Side-chain changes in a nanobody against a maltose acetyltransferase domain-containing protein

The surface covered by the binder consists of a short exposed strand, the loops around it and one face of a nearby helix, and it mixes hydrophobic side chains with charged ones. It belongs to a maltose acetyltransferase domain-containing protein from Bacillaceae, and the binder is a nanobody (VHH) of 124 residues. All structures and binding effects here are computed rather than measured, and may be mistaken.

Target sequence: MKDKLKIHYKRGTEELKRDNIRAHRLNQEFNNTDVEEFERKEEIIRTLFGSVGDHPSLEHNFHCDLGYNIHVGDNFYAGYNCTILDMTEVIIGDNYLYENGDKLAEKLALLDD

Starting nanobody: EVQLVESGGGLVQPGGSLRLSCAASGFTFYRSAMSWVRQAPGKGLEWIGYILADGVTAYNPSLESLVTISRDNSKNTLYLQMNSLRAEDTATYYCARLFVIISSSGETDVLPVWGQGTTVTVSS

A model of the two together, with the target as the first chain:
């Protein structure tokens, strides 16, 4: 039984691998921008995230798994070294301030216990 | 419109096994994390476990030896295999989409979108 179930769940893996590589490339592109390239940084954020409100601001270095599972409202700010592990949908409301390299992985740990 | 439809419930004898199914539509299933929860008569909701988009699973430690969650992304279907069922496993079982909701105040909430449920009765 377990072996058959493992085979079934692997069928989505190729799509996720391509999506993960896409996200990692966009992460690299964002993290290689110059600090004054504000328009380019926002363009990458809007390409990477599933939805973005007005006035997003994201510091270097940012990392995520997929990008499109991240939805942020208006005035989203994330400080340096933010990591969002978005193998689940992550919805962040307006005016969120995410400081100092916090990882959203701790939020997913709440699903374990 | 997002829809989650559970099936496979019914009457089963103690010690028996059952596989529940959850048919999903209205969203991109392979990108979503999914979960099973249950509610015994007169009790609150009890978390069973979840499966992430990449197939990583986690289970309620009290149920870990009895249940297995799996998904078939080609059929948009979530499964719950239950073994060695006991009378205390009598409950309505729900599947759910998982979201991590973070408010502007920094509070975290898990807001499942869930179906109507399927009832499992374990009785002699």
């Amino acid at each position: 039984m377990k072996d058959k179930l493992k085979i079934h769940y692997k069928r989505g893996t190729e799509e996720l691998k391509r999506d993960n590589i896409r996200a990692h490339r966009l992460n690299q592109e964002f993290n290689n921008t110059d600090v004054e390239e504000f328009e380019r940084k926002e363009e990458i954020i809007r390409t990477l995230f599933g939805s973005v409100g007005d006035h997003p601001s994201l510091e270097h270095n940012f990392h995520c798994d997929l990008g499109y599972n991240i939805h942020v409202g208006d005035n989203f700010y994330a400080g340096y070294n933010c990591t969002i592990l978005d193998m689940t949908e992550v919805i962040i409301g307006d005016n969120y301030l995410y400081e100092n390299g916090d990882k959203l992985a701790e939020k997913l740990a709440l699903l374990d216990d | 419109e997002v829809q989650l439809v559970e099936s496979g419930g019914g009457l089963v004898q103690p010690g028996g096994s059952l596989r529940l199914s959850c048919a999903a539509s209205g969203f991109t299933f392979y990108r979503s994390a999914m979960s099973w929860v249950r509610q015994a008569p007169g009790k609150g909701l009890e978390w069973i476990g979840y499966i992430l988009a990449d197939g990583v699973t986690a289970y309620n430690p009290s149920l870990e030896s009895l249940v297995t969650i799996s998904r078939d992304n080609s059929k948009n279907t979530l499964y719950l295999q239950m073994n060695s069922l006991r009378a205390e496993d009598t409950a309505t079982y729900y599947c759910a989409r998982l979201f991590v909701i973070i408010s502007s105040s920094g509070e975290t909430d898990v807001l499942p979108v869930w179906g109507q449920g399927t009832t499992v009765t374990v009785s002699s």

Numbering is sequential along each chain, with no antibody scheme applied. In the starting model, the binder's third complementarity-determining region (CDR3) runs along the target strand, with Val100 and Ile102 forming backbone hydrogen bonds to target Glu89, Ile91 and Gly93. CDR2 gathers around target Met87, while CDR1 reaches the helix. Each variant is made from, and compared with, the best design so far, called the reference.

The p.Ile101Val variant in CDR3, set against the starting design, is predicted to be an equivalent binder. Valine is one carbon smaller but still rests against target Ile91, which suggests that the extra carbon contributes little. Binder Asp54 also gains a backbone hydrogen bond to target Tyr9, without evident benefit, and the change is not kept.

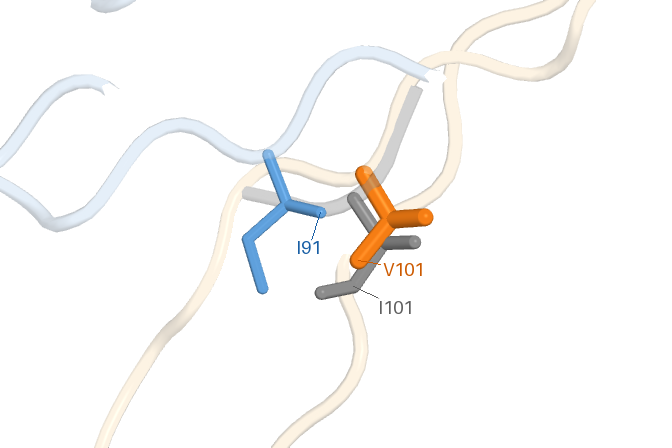
The p.Ile101Val change beside target Ile91, with the old side chain in gray, the new one in orange and the target in blue. Throughout, dashed lines are the polar contacts of just the one model drawn; the discussion ignores those that don't recur across predictions.

In CDR3, p.Val110Tyr produces much tighter predicted binding than the reference. Valine lies against target Leu111, whereas tyrosine only grazes target Lys107, and the binder shifts its position. So faint a contact does not explain the gain, which may come from the altered fit as a whole. This variant becomes the reference.

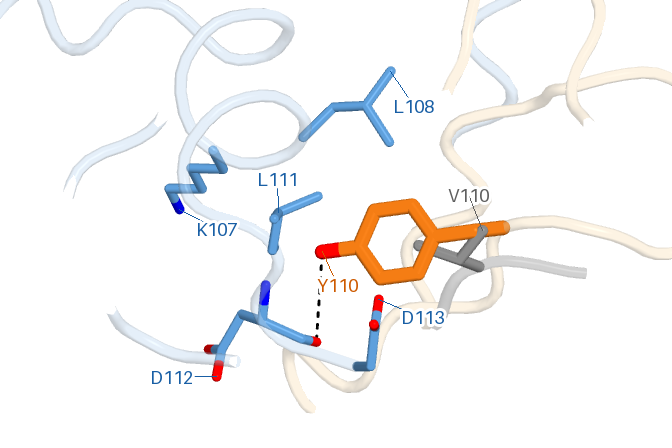
The p.Val110Tyr change with target Lys107, Leu108 and Leu111.

If p.Ala53Met is introduced into CDR2, binding is expected to weaken greatly. Alanine fits against target Leu16 and Met87, and its backbone forms a hydrogen bond with that of Met87. With methionine, no reliable bound arrangement emerges. A plausible reading is that such a close backbone approach leaves little room beyond a methyl group.

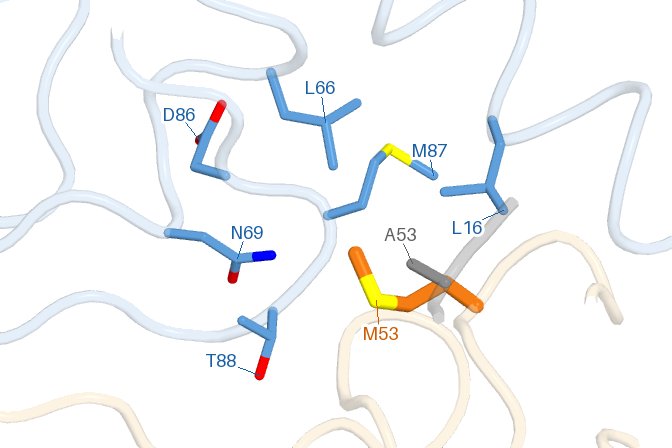
The p.Ala53Met change among target Leu16, Leu66, Met87 and Thr88.

The p.Phe99Arg variant in CDR3 is modelled as a weaker binder than the reference. Phenylalanine lies across target Glu89 and Ile91. Arginine stays against Glu89 and forms a salt bridge with it, but leaves Ile91 as the binder moves. The new charge pair apparently cannot make up for the fit of the phenyl ring.

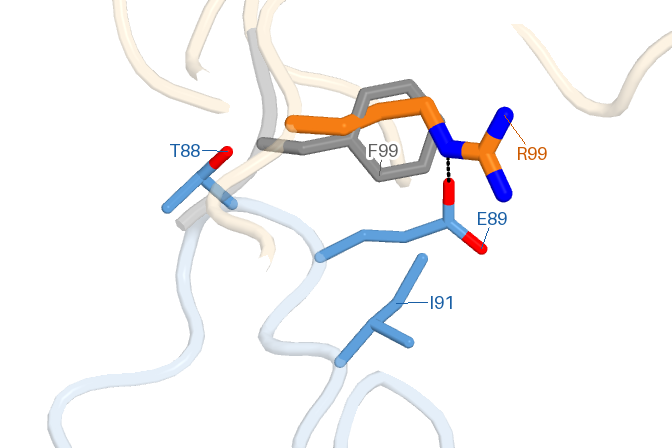
The p.Phe99Arg change with target Thr88, Glu89 and Ile91.

At the same position, p.Phe99Leu produces much looser computed binding than the reference. Leucine keeps the contact with target Glu89 but loses Ile91, and it has no salt bridge to offer in exchange. Hydrophobic character alone thus seems insufficient, perhaps because a branched side chain cannot cover the strand as a flat ring does.

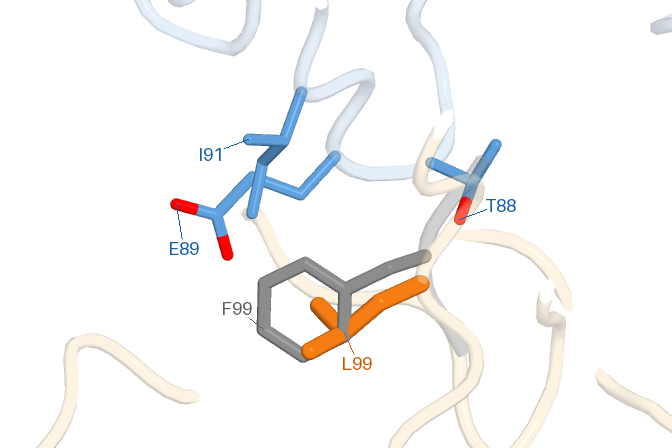
The p.Phe99Leu change with target Thr88, Glu89 and Ile91.

If p.Ser32Leu is introduced into CDR1, binding is predicted to weaken. Serine only brushes target Glu89, while leucine presses against it and the binder is displaced. The added contact may be unfavorable because it places a nonpolar group beside a carboxylate, which prefers water or polar partners.

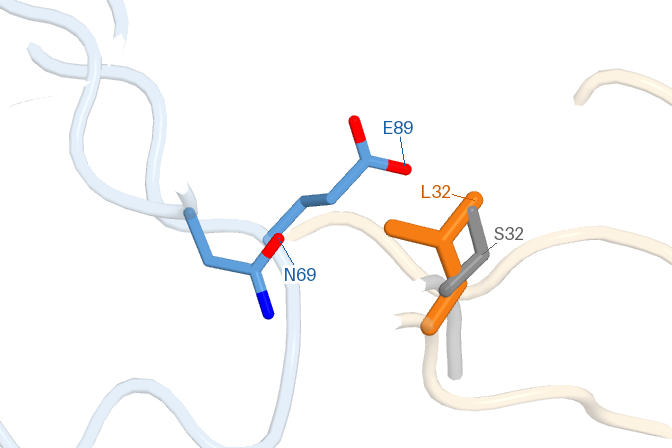
The p.Ser32Leu change near target Asn69 and Glu89.

The p.Tyr30Ile variant, also in CDR1, is predicted to be a weaker binder than the reference. Tyrosine lies along Glu15 and Leu16 of the target helix and forms a hydrogen bond to target Asp19. Isoleucine retains only a glancing contact with Leu16, and the binder resettles. The shorter side chain probably lacks both the reach and the polar tip suited to this helix.

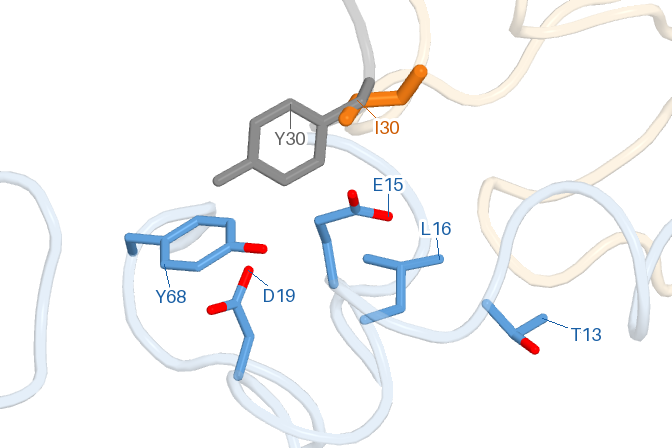
The p.Tyr30Ile change with target Glu15, Leu16 and Asp19.

Compared with the reference, p.Tyr30Trp produces looser modelled binding. Tryptophan covers target Glu15, Leu16 and Asp19 but does not reproduce the hydrogen bond to Asp19, although binder Ser32 gains one to target Glu89. Both replacements of Tyr30 lose the Asp19 bond, which suggests that the hydroxyl matters and that aromatic bulk is no substitute.

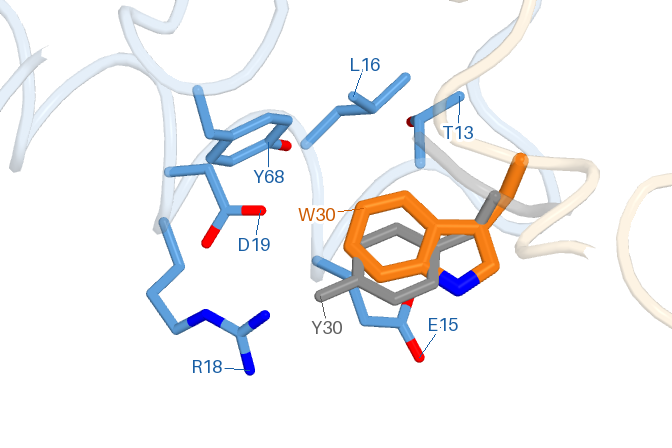
The p.Tyr30Trp change with target Glu15, Leu16, Arg18 and Asp19.

If p.Ile102Thr is introduced into CDR3, binding is expected to weaken. The backbone hydrogen bonds to target Ile91 and Gly93 survive, but the binder shifts, and the side chain exchanges its contacts with target Tyr96 and Leu104 for one with Ile92. Smaller and more polar, threonine presumably fills this hydrophobic patch less well.

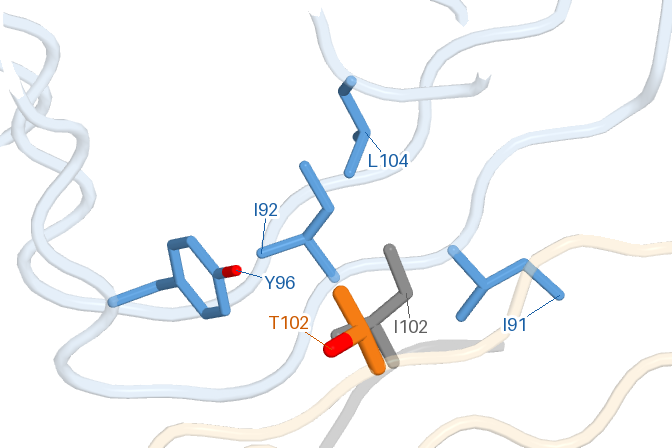
The p.Ile102Thr change among target Ile91, Ile92, Tyr96 and Leu104.

The p.Ala53Ser variant in CDR2 is computed to be a far weaker binder than the reference. Where alanine sits closely against target Leu16 and Met87, serine yields no dependable model of the complex. Since only a hydroxyl is added, the site appears to be cramped, intolerant of polarity, or both.

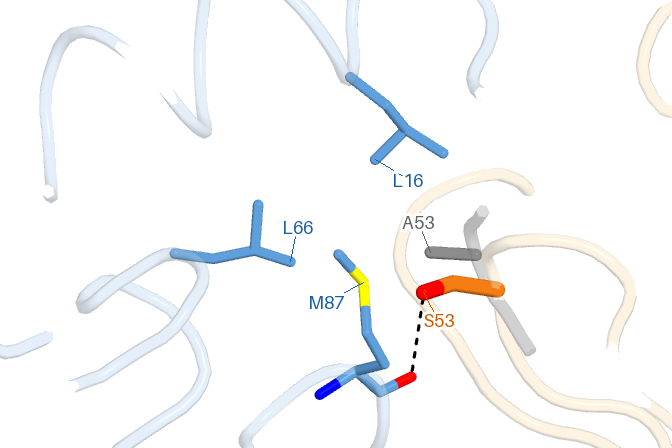
The p.Ala53Ser change with target Leu16, Leu66 and Met87.

In CDR3, p.Ser104Tyr produces looser predicted binding than the reference. Serine lightly touches target Asp94 and Tyr96, whereas tyrosine leans on target Asn95. The binder moves, and its Gly106 gains a backbone hydrogen bond to target Lys107. Accommodating the large ring may cost more than these contacts return.

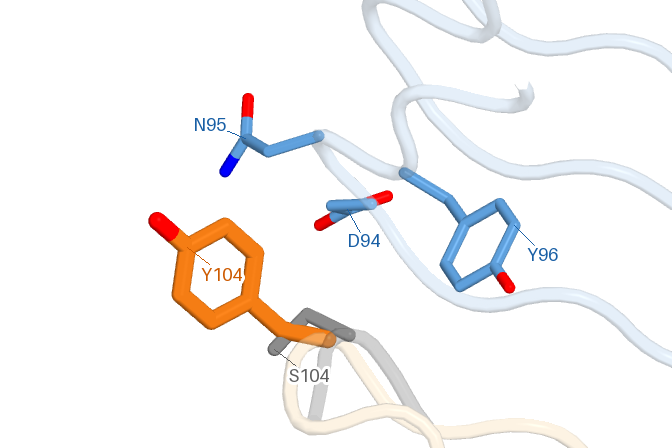
The p.Ser104Tyr change beside target Asp94, Asn95 and Tyr96.

If p.Ala53Asp is introduced into CDR2, binding is predicted to weaken sharply. As with methionine and serine, the binder can no longer be placed with confidence. In alanine's place, aspartate would bring both bulk and charge against nonpolar target Leu16 and Met87, so the result is consistent with a tight hydrophobic site.

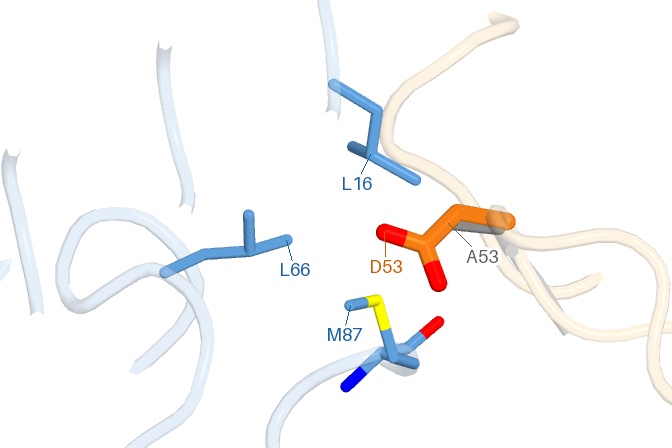
The p.Ala53Asp variant laid onto the pose of the reference, with target Leu16, Leu66 and Met87.

The p.Tyr59Trp variant in CDR2, set against the reference, is predicted to be a stronger binder. Tyrosine has no persistent contact with the target, and tryptophan only skims target Leu111. Elsewhere, binder Ser32 gains a hydrogen bond to target Glu89. The benefit may be indirect, but the contacts leave it unexplained, since the same bond appears with p.Tyr30Trp. This variant, carrying both Trp59 and Tyr110, becomes the reference.

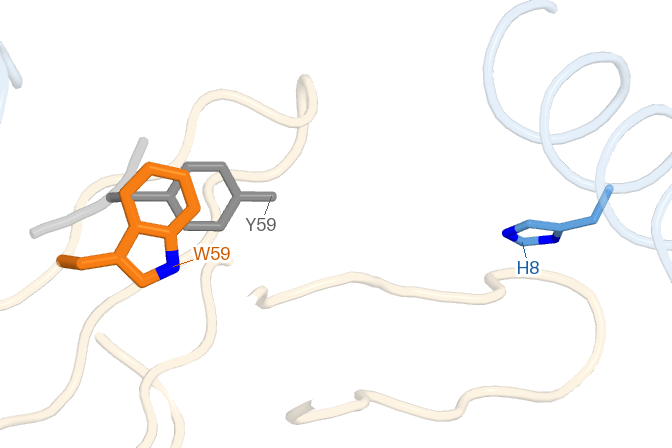
The p.Tyr59Trp change, shown with target His8.

Compared with this reference, p.Ser103Met in CDR3 produces looser computed binding. Both side chains scarcely reach target Tyr96. As the binder shifts, its Ile101 meets target Ile91, and its Ile102 and Ser104 gain hydrogen bonds to the backbone of target Gly93 and Asp94. However, binder Tyr30 and Ile102 lose their packing against target Asp19 and Val90, respectively, and binder Glu107 loses its hydrogen bond to target Ala105. Methionine seems to disturb the wider fit while adding little of its own.

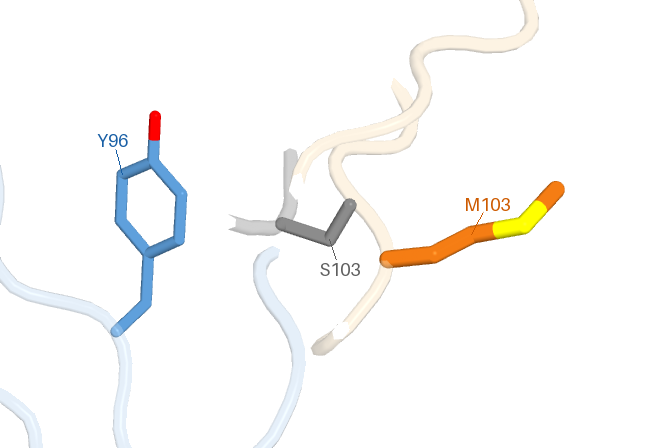
The p.Ser103Met change beside target Tyr96.

If p.Tyr50Arg is introduced into CDR2, binding is expected to weaken greatly. Tyrosine rests against target Lys107 and Leu110, whereas arginine makes only marginal contact with these and with target Ala109. Binder Tyr30 also loses its packing against target Asp19. The likely costs are the missing aromatic surface and a positive charge placed near a lysine.

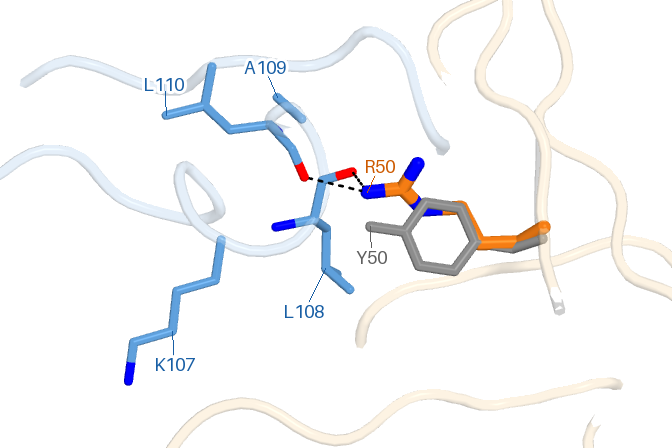
The p.Tyr50Arg change with target Lys107, Leu108, Ala109 and Leu110.

The p.Phe99Tyr variant in CDR3 is modelled as a much weaker binder than the reference. The ring still covers target Glu89 and Ile91, but the binder is repositioned. Its Ile101 gains contact with target Ile91, and its Ile102 gains a backbone hydrogen bond to target Gly93 while leaving Val90. Target Asp19 loses both its packing with binder Tyr30 and its salt bridge with binder Arg31. Making room for the hydroxyl may therefore loosen the hold of CDR1 on the helix.

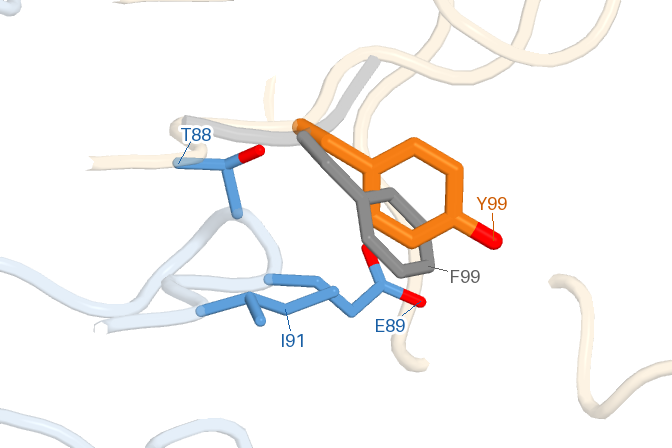
The p.Phe99Tyr change with target Thr88, Glu89 and Ile91.

At the same position, p.Phe99Glu produces far looser predicted binding than the reference. The ring that spans target Glu89 and Ile91 is gone, and no trustworthy complex is obtained. Repulsion from Glu89 probably compounds the lost packing, which would agree with the milder penalty for positively charged arginine.

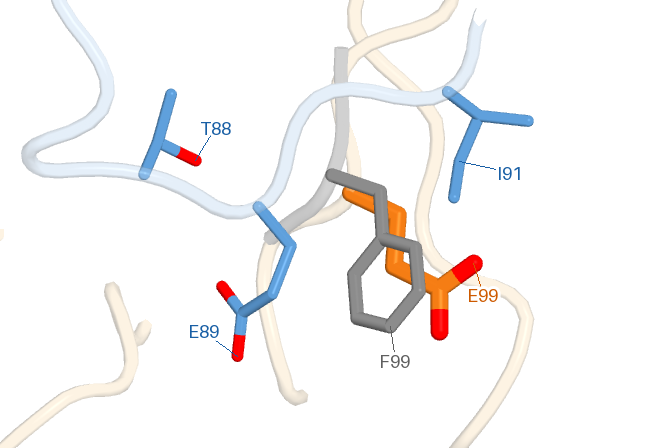
The p.Phe99Glu change with target Thr88, Glu89 and Ile91.

The best design overall combines p.Tyr59Trp and p.Val110Tyr. Its interface is modelled with confidence, and its predicted binding is far stronger than that of the starting design.

Final nanobody: EVQLVESGGGLVQPGGSLRLSCAASGFTFYRSAMSWVRQAPGKGLEWIGYILADGVTAWNPSLESLVTISRDNSKNTLYLQMNSLRAEDTATYYCARLFVIISSSGETDYLPVWGQGTTVTVSS

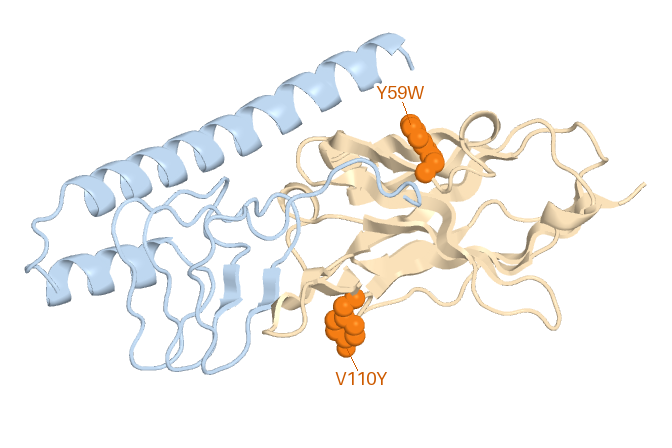
The whole final complex, with the target in pale blue, the binder in pale orange and the side chains of binder Trp59 and Tyr110 as orange spheres.

Taken together, the predictions favor a binder whose CDR3 backbone pairs with the target strand through Val100 and Ile102, with an unsubstituted phenyl ring at position 99 over target Glu89 and Ile91, and a hydrophobic side chain at 102 against target Tyr96 and Leu104. In CDR2 they favor alanine at 53 beside target Met87, and tyrosine at 50 against target Lys107 and Leu110. In CDR1 they favor tyrosine at 30, hydrogen-bonded to target Asp19. Binder Arg31, Arg97 and Asp109 form salt bridges with target Asp19, Glu89 and Lys107, respectively, although no variant tests these positions directly. Tyr110 and Trp59 are preferred in the binder despite little direct contact, and position 101 accepts isoleucine or valine. The changes to avoid in the binder, on these predictions, are added size or polarity at 53, replacement of Phe99 or Tyr30 even by a related aromatic residue, arginine at 50, a small polar residue at 102, and bulky side chains in place of the serines at 32, 103 and 104.